The target is a Nudix hydrolase domain-containing protein from Enterococcus.

Target sequence: MTRSFPVQLTCMCLIRNQRNEVLIQDRQKKDWPGWTFPGGHVEATESMTEAVIREIKEETGLIIAPKLMGIAEWLNKSDGSRELCGIFLAQVTTEPTVMTEGRLFWLPEKELSQVKLAGTLSDVLPVFYGEKTQYFQDNRP

Starting minibinder: MRRRRRGAAGDEGYEEAYAQVEQLMAQAPDPSEVMRVVDAVGDEGVMRVAQELIAERKEERRRRQ

In silico complex, binder last:
């Protein structure tokens, strides 16, 4: 009848403060361990923008006005499924009040290229910075 | 700068919502954009604060005529 296949819809946000720092979430016991940006899954009844606002509030207590910069996509090798992630930026002048998904800390933005980020996140940075509109983990033969 | 309310003890959640809504209003000069964000947050306290601050700005503008 119709053509479809499963896709995990997600979002994540690079959040800046007024000190040229970015908010890092240190995920210890989750499926993506290591340093990442806050985010999560998009639910069936919301847009990606609404999802990132909700997820950031839940995970950090911060209220953001996010800007969509592009998308990132990954293929899950174990079952061939795909993840499609909305890539967002935001700026805040307040501090996180909760840390539901792991330790949160501010990292000087100039150090982002020098630290080990979770998964392939370092390769997604050009989308966060508006240098590209898409990242795709292309491991096809 | 947070000093609007007397923030008596036990009003800490209100003061934090106030600070964050002020931040939103400084970033988004359009009140409808502020309300879109606040709706997505889904917190009644935040909604109430946003409505109050938007109304205060409208009243301040009206008084200046």
């Amino acid at each position: 009848m119709t053509r479809s296949f499963p896709v995990q819809l997600t979002c994540m946000c690079l959040i800046r403060n007024q000190r040229n720092e970015v908010l890092i979430q240190d995920r210890q016991k989750k499926d993506w361990p290591g340093w990442t940006f806050p985010g999560g899954h998009v639910e069936a009844t919301e847009s990606m923008t609404e999802a990132v606002i909700r997820e950031i509030k839940e995970e950090t207590g911060l209220i953001i006005a996010p800007k969509l910069m592009g998308i990132a996509e990954w293929l899950n090798k174990s079952d061939g499924s795909r993840e499609l992630c909305g890539i967002f930026l935001a700026q805040v002048t307040t501090e996180p009040t909760v840390m539901t998904e792991g330790r949160l800390f501010w990292l000087p933005e100039k150090e982002l290229s020098q630290v080990k980020l979770a998964g392939t996140l370092s390769d997604v940075l050009p989308v966060f910075y508006g240098e590209k509109t898409q990242y795709f983990q292309d491991n096809r033969p | 700068m947070r000093r609007r309310r007397r923030g008596a003890a036990g009003d800490e959640g209100y003061e934090e919502a106030y600070a964050q809504v002020e931040q939103l209003m400084a970033q988004a000069p359009d009140p409808s954009e502020v309300m879109r964000v606040v709706d997505a947050v889904g917190d009644e306290g935040v909604m109430r604060v946003a409505q109050e601050l938007i109304a205060e700005r409208k009243e301040e503008r009206r008084r200046r005529q």

Every structure and outcome here is computed rather than measured, so each verdict on binding is a prediction drawn from a modeled interface.

## Positions 20 and 40

If the starting binder takes on p.Gln20Val and p.Ala40Asp, which way does binding move? Far downward, by prediction, so the starting design stays.

The binder's Gln20 hydrogen-bonds to the target's Thr94 and to the backbone of target Gly61 and Ile63, which a valine side chain cannot do. Binder Ala40 rests against target Glu50 and Ile53, where aspartate would meet a like charge and a greasy surface. Either could hurt, but the mutant has no reliable docked model to check.

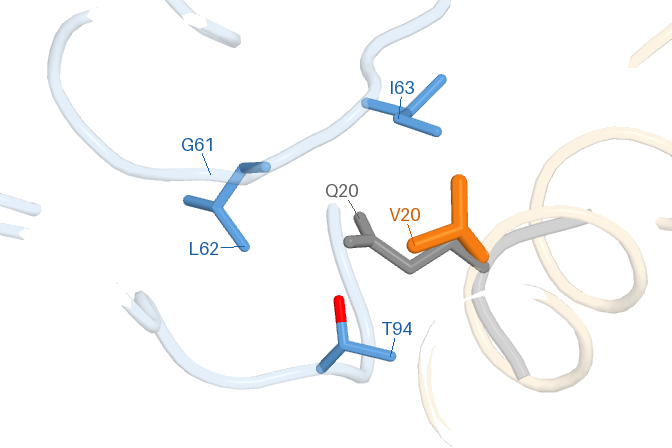
The p.Gln20Val swap overlaid on the earlier pose, with the old side chain gray, the new one orange, and target Gly61, Leu62, Ile63 and Thr94 blue. Dashes in these pictures mark polar contacts in a single prediction; some don't hold up in repeat predictions, and the text doesn't count them.

## Positions 24, 37 and 41

Do p.Leu24Phe, p.Val37Ile and p.Val41Pro sacrifice binding strength? Yes, a great deal of predicted strength goes, and the swaps are dropped.

Beforehand, binder Leu24 touches target Ala65, Val37 touches target Ile53, and Val41 touches target Lys57 and Ile63. The mutant cannot be placed with confidence. Proline is a natural suspect, since it lacks the backbone NH that helices rely on and could distort the second helix, but its effect is not isolated.

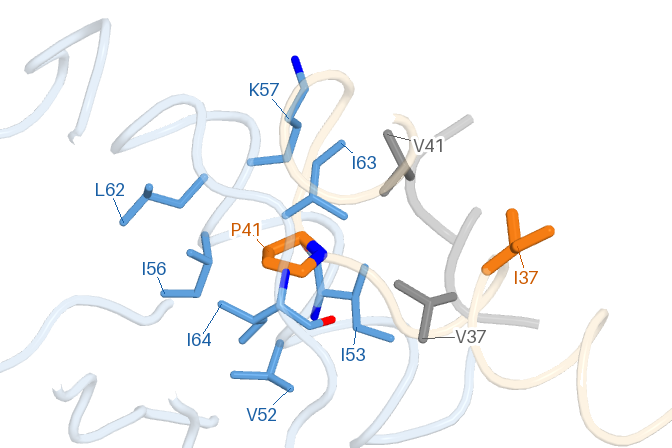
The p.Val37Ile and p.Val41Pro swaps overlaid on the earlier pose, near target Ile53, Lys57 and Ile63.

## Positions 16, 36 and 59

Do p.Glu16Asn, p.Arg36His and p.Glu59Ala leave affinity intact? Predicted affinity actually increases, making this mutant the best design so far.

On the binder's first helix, Glu16 lies against target Thr97, which Asn16 only grazes. On the second, Arg36 has no lasting contact, while His36 just reaches target Glu50. Position 59, on the third, has no stable partner either way. These faint contacts do not explain the gain.

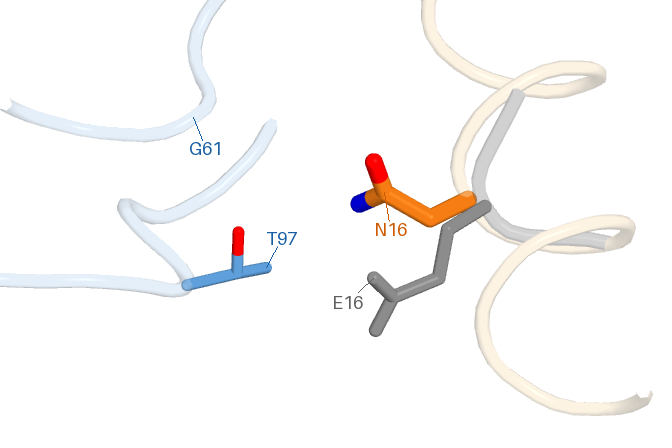
The p.Glu16Asn swap with target Gly61 and Thr97.

## Positions 20, 24 and 40

Suppose the best design so far acquires p.Gln20Asp, p.Leu24Val and p.Ala40Leu: where does binding go? It is expected to fall steeply, and none is kept.

Binder Asp20 still touches target Ile63 but loses glutamine's hydrogen bonds, plausibly because it is shorter and has no side-chain donor. Val24 keeps target Ile63 but gives up Ala65, while Leu40 meets the same target residues as alanine. New hydrogen bonding from binder Gln23 to target Thr94 evidently does not compensate.

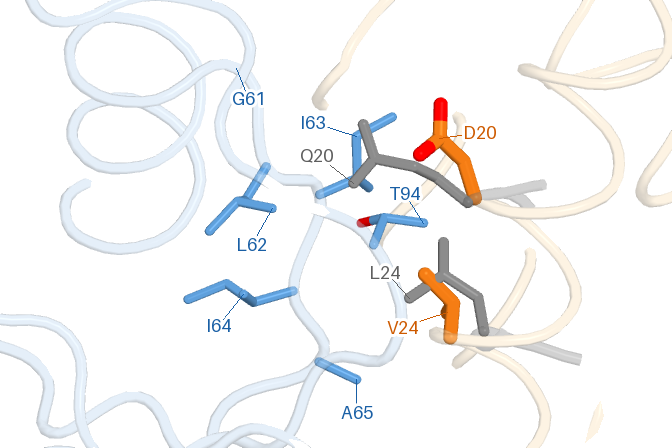
The p.Gln20Asp and p.Leu24Val swaps with target Gly61 through Ala65 and Thr94.

## Position 27

Does p.Gln27Tyr cost binding strength? Yes, the modeled loss is large, so glutamine stays.

Gln27, on the binder's first helix, hydrogen-bonds to the backbone of target Gln91. Tyrosine instead lies against target Gln91, Val92 and Thr93, and binder Leu24 loses touch with target Ile63. Broader contact here seems a poor trade for a well-placed hydrogen bond and the neighboring packing.

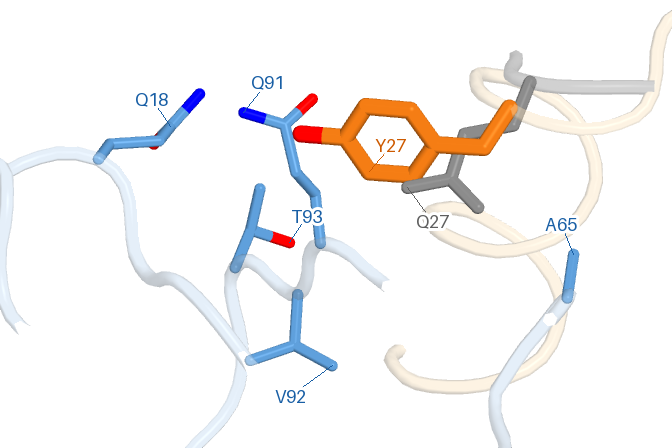
The p.Gln27Tyr swap with target Gln91, Val92 and Thr93.

## Position 24

Does affinity come through p.Leu24Tyr intact? No, computed affinity drops sharply, and leucine stays.

Binder Leu24 sits on target Ile63 and Ala65, and tyrosine adds Ile64. However, binder Gln20 loses its hydrogen bonds to the backbone of target Gly61 and Ile63, turning to that of Glu95, and binder Gln23 loses its bond to the target's Thr93 side chain. The bulky ring may push its neighbors out of place, outweighing a new salt bridge from binder Asp43 to target Lys57.

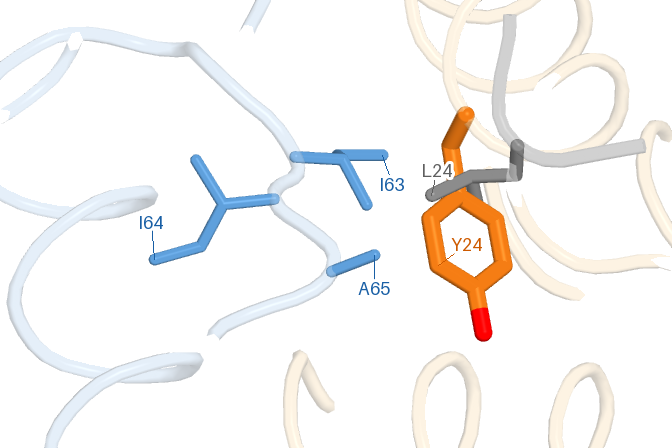
The p.Leu24Tyr swap with target Ile63, Ile64 and Ala65.

## Positions 20, 23 and 36

Which way would binding move with p.Gln20Ile, p.Gln23Trp and p.His36Asn? A long way down, the prediction says, so the mutant is set aside.

Binder Gln20 and Gln23 together hydrogen-bond to the target backbone at Gly61, Ile63 and Thr93, while His36 only brushes target Glu50. Isoleucine has no polar group, and tryptophan is a bulky substitute for a slim amide. Those bonds probably suffer, though the mutant's placement is too uncertain to tell.

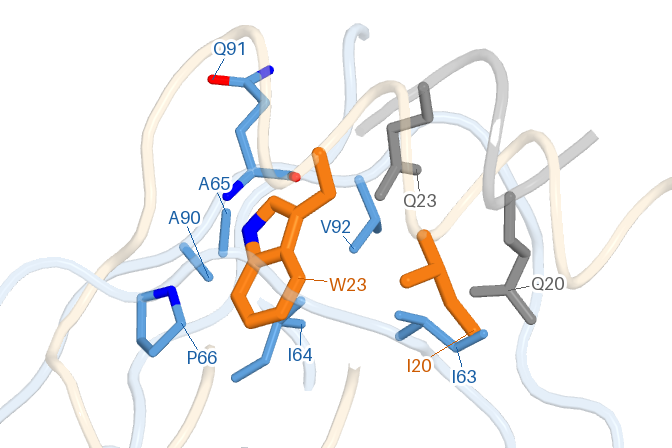
The p.Gln23Trp and p.Gln20Ile swaps overlaid on the earlier pose, near target Ile63, Ala65, Gln91 and Val92.

## Position 40

Does p.Ala40Val sacrifice binding strength? No, predicted strength improves, and Val40 joins the best design so far.

Like alanine, valine rests against Glu50 and Ile53 on a target helix, and binder Leu24 now also reaches target Ile64. A somewhat larger nonpolar side chain probably fills the space between the helices more snugly. Leucine appeared here only alongside other swaps, so the size limit is unknown.

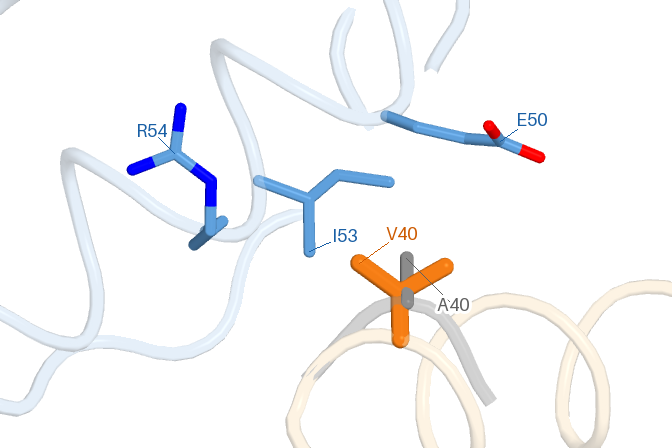
The p.Ala40Val swap with target Glu50, Ile53 and Arg54.

## Positions 28 and 37

Do p.Ala28Ser and p.Val37Ile leave affinity where it is? No, modeled affinity rises, and both are carried forward.

Binder Ile37 keeps valine's contact with target Ile53 and, being one carbon larger, also reaches Ala65. Ser28, in a binder loop, lightly touches that same alanine, where Ala28 had no lasting partner. Fuller hydrophobic packing is a reasonable explanation, although neither swap is tested alone.

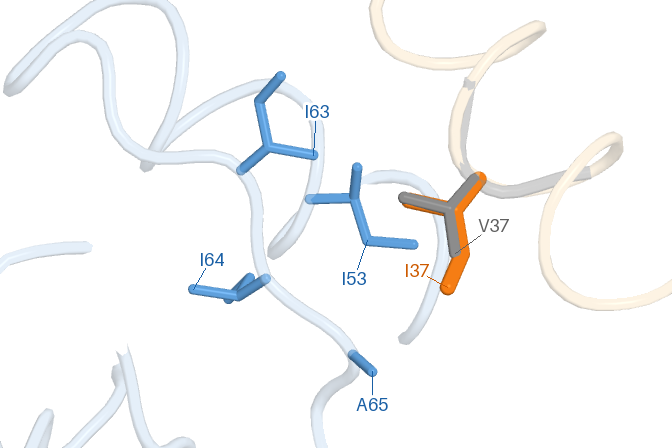
The p.Val37Ile swap with target Ile53, Ile63, Ile64 and Ala65.

## Positions 5, 21 and 24

If the binder picks up p.Arg5Ser, p.Val21Ile and p.Leu24Ala, where does binding head? Steeply downward in the prediction, so all are discarded.

Binder Leu24 spans target Ile63, Ile64 and Ala65, whereas Ala24 hardly reaches Ala65. Ile21 adds only a glancing touch on target Ile63, and position 5 has no stable contact before or after. Lost hydrophobic packing looks the likeliest cause.

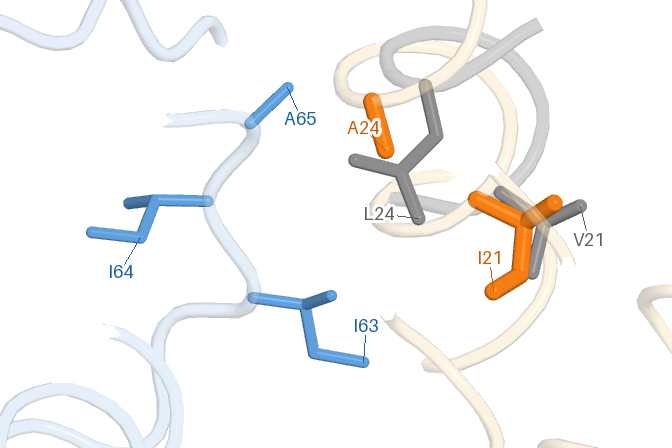
The p.Leu24Ala and p.Val21Ile swaps with target Ile63, Ile64 and Ala65.

## Position 7

Does p.Gly7Glu give up any binding strength? No, predicted strength is about the same, and without a gain the swap is not adopted.

Position 7 lies in the binder's opening loop, where neither glycine nor glutamate settles against the target. The added charge apparently has little to act on.

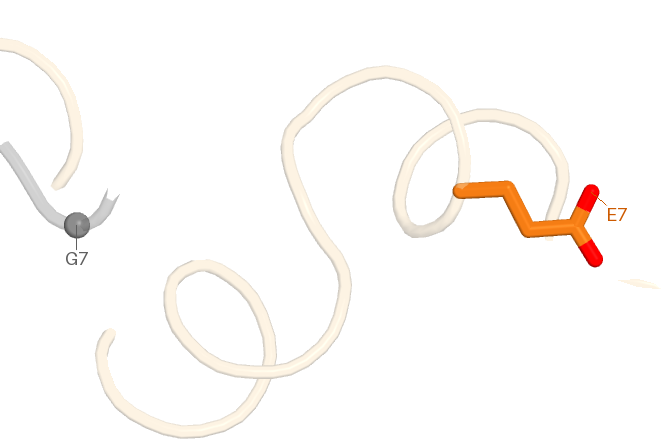
The p.Gly7Glu swap, with the old binder overlaid on the new pose and no target residue near enough to draw.

## Positions 6 and 24

Is affinity intact after p.Arg6Pro and p.Leu24Ala? No, it is predicted to drop heavily, and neither is kept.

Binder position 6 has no regular target partner as arginine or proline. Ala24 again reduces leucine's packing to a brush with target Ala65. Binder Gln23 also stops nestling against target Thr93, and Gln27 loses its bond to the backbone of target Gln91, suggesting a looser fit along the first helix.

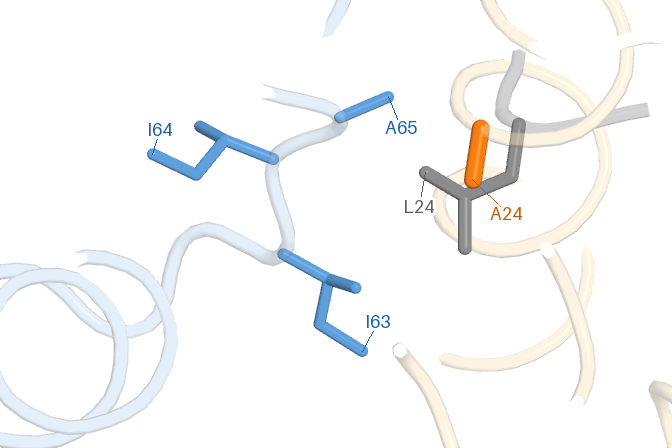
The p.Leu24Ala swap beside target Ile63, Ile64 and Ala65.

## Positions 20, 40 and 41

In which direction would p.Gln20Ala, p.Val40Lys and p.Val41Met take binding? Far lower, as modeled, leaving the best design so far unchanged.

Binder Ala20 touches target Ile63 and Ile64 but cannot make glutamine's hydrogen bonds. Lys40 forms a salt bridge with target Glu50 and bonds to the backbone of Thr45, yet leaves Ile53. Met41 trades target Lys57 for Ile53.

The binder shifts, and its Asn16 now bonds to the backbone of target Ile63, while its Gln23 lets go of the target backbone. The new polar contacts apparently cannot replace the old arrangement.

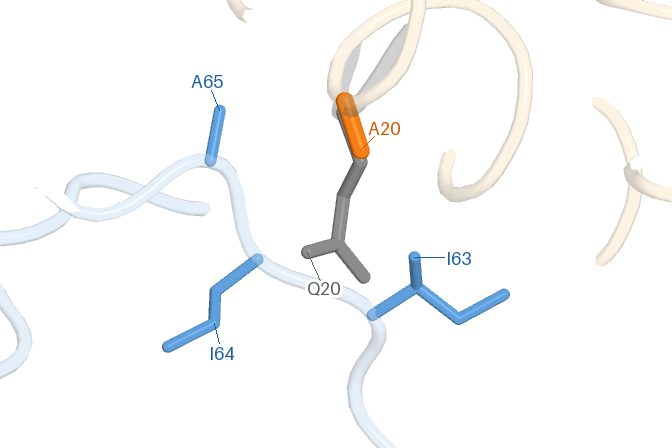
The p.Gln20Ala swap, with the old binder overlaid on the new pose, near target Ile63, Ile64 and Ala65.

## Position 24 on its own

Does p.Leu24Ala alone sacrifice binding strength? Yes, the computed loss is large, and Leu24 remains.

Alanine holds no lasting contact where leucine covered target Ile63, Ile64 and Ala65. The likely cost is leaving that nonpolar patch poorly covered. With the swap isolated, it looks sufficient to account for the losses in the earlier mutants that carried it.

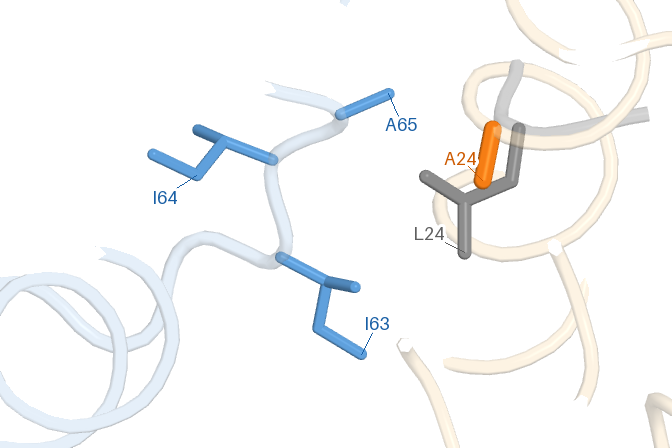
The p.Leu24Ala swap facing target Ile63, Ile64 and Ala65.

## Positions 19, 20 and 41

Do p.Ala19Asn, p.Gln20Asn and p.Val41Ile keep affinity intact? No, predicted affinity drops, and the swaps are left behind.

Binder Asn20 still bonds to the backbone of target Ile63 and adds a bond to Thr94, but no longer reaches Gly61 or Leu62. Position 19 stays marginal, and Ile41 adds contact with target Ile53. Meanwhile, binder Gln23 loses its hydrogen bonds to target Thr93 and its contact with Val92. The shorter amide at position 20 may be only a partial substitute, though the other swaps could contribute.

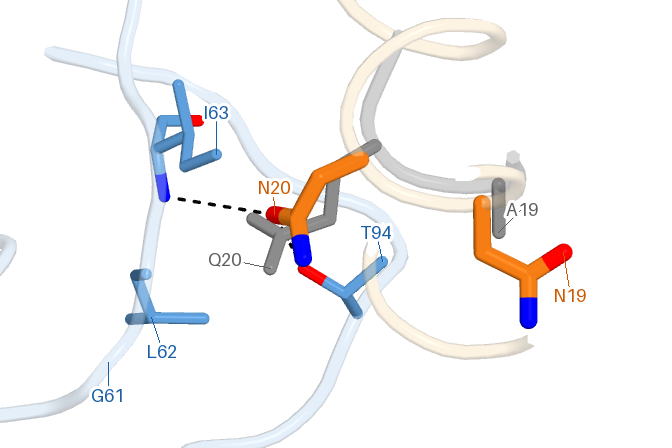
The p.Gln20Asn and p.Ala19Asn swaps with target Gly61, Leu62, Ile63 and Thr94.

## Position 23

Were the binder to acquire p.Gln23Asn, where would binding move? Probably nowhere: the prediction is about flat, and Gln23 is retained.

Binder Gln23 hydrogen-bonds to target Ile63 and Thr93. Asparagine gives up those bonds but still leans on Thr93 and finds the backbone of target Gln91. That alternative partner may be why a shorter amide is tolerated here.

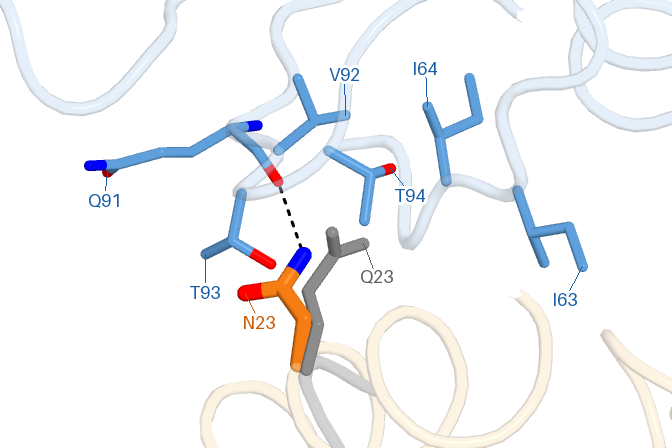
The p.Gln23Asn swap with target Ile63, Gln91, Val92 and Thr93.

## Position 45

Does p.Gly45Ile cost binding strength? No, modeled strength is essentially preserved, though the swap is not carried forward.

Position 45 is on the binder's third helix. Its neighbor Val46 touches target Ile63, but neither glycine nor isoleucine engages the target, so the extra hydrophobic bulk presumably buries nothing at the interface.

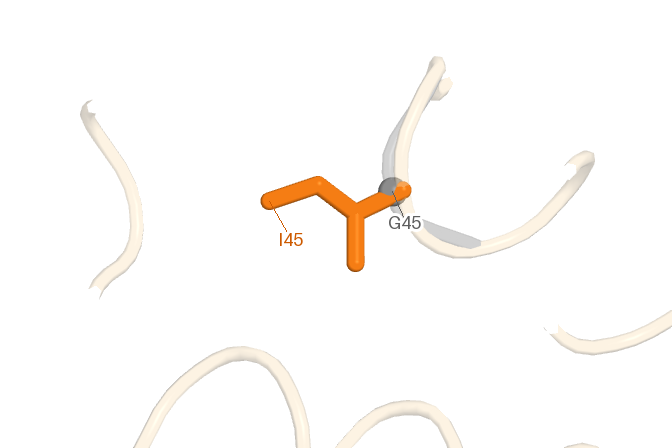
The p.Gly45Ile swap, with no target residue near enough to draw.

## Positions 6, 36 and 43

Do p.Arg6Val, p.His36Ser and p.Asp43Leu leave affinity intact? No, expected affinity plunges, and the mutant is dropped.

In the best design so far, binder His36 now rests against target Glu50 and hydrogen-bonds to it. Asp43 skims target Lys57, and Arg6 has no stable partner. Serine may be too short to reach the glutamate, and leucine removes a negative charge near the lysine. Without a trustworthy pose for the mutant, both ideas remain guesses.

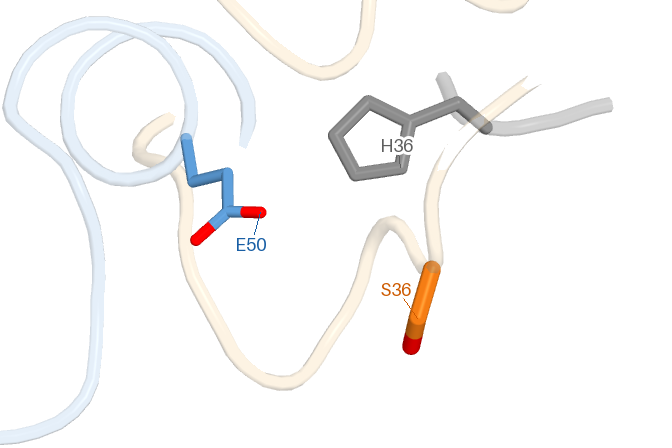
The p.His36Ser swap overlaid on the earlier pose, beside target Glu50.

## Positions 10 and 24

With p.Gly10Lys and p.Leu24Ala, which way does binding go? Sharply down, by prediction, so neither is adopted.

Binder position 10, in the opening loop, makes no lasting target contact as glycine or lysine. Ala24 leaves target Ile63 and Ile64 and only grazes Ala65. New hydrogen bonding from binder Gln23 to target Thr94 does not appear to make up for the missing leucine.

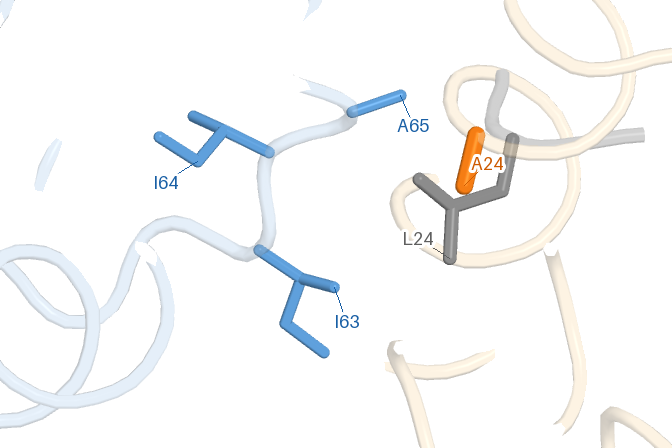
The p.Leu24Ala swap next to target Ile63, Ile64 and Ala65.

## What this target wants

The overall best design carries p.Glu16Asn, p.Ala28Ser, p.Arg36His, p.Val37Ile, p.Ala40Val and p.Glu59Ala. It is predicted to bind far better than the starting design, with a confidently modeled interface.

Final sequence: MRRRRRGAAGDEGYENAYAQVEQLMAQSPDPSEVMHIVDVVGDEGVMRVAQELIAERKAERRRRQ

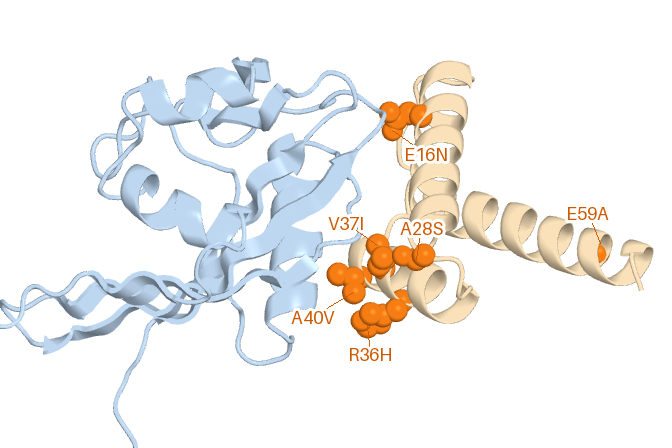
The whole final complex, with the target pale blue, the binder pale orange, and side chains that differ from the start as orange spheres.

On the binder's first helix, the predictions favor amides that can hydrogen-bond to the target's backbone: Gln20 for target Gly61 and Ile63, Gln23 for target Ile63 and Thr93, and Gln27 for target Gln91. Asparagine does about as well at position 23, while every mutant replacing Gln20 fares worse, always in company with other swaps. Position 24 calls for leucine over target Ile63, Ile64 and Ala65, with both small alanine and bulky tyrosine predicted to be costly.

On the second helix, the predictions favor medium-sized nonpolar side chains: Ile37 against target Ile53 and Ala65, Val40 against target Glu50 and Ile53, and Val41 against target Lys57 and Ile63. Only Val40's benefit is isolated. Binder His36 offers target Glu50 a hydrogen bond, and Val46 on the third helix helps cover target Ile63.

The predictions argue against resizing Leu24 or exchanging Gln27 for tyrosine. More tentatively, they disfavor a charge at position 40, proline at 41, and replacing His36 and Asp43 together. Single swaps away from the interface, at binder positions 7 and 45, bring no predicted gain.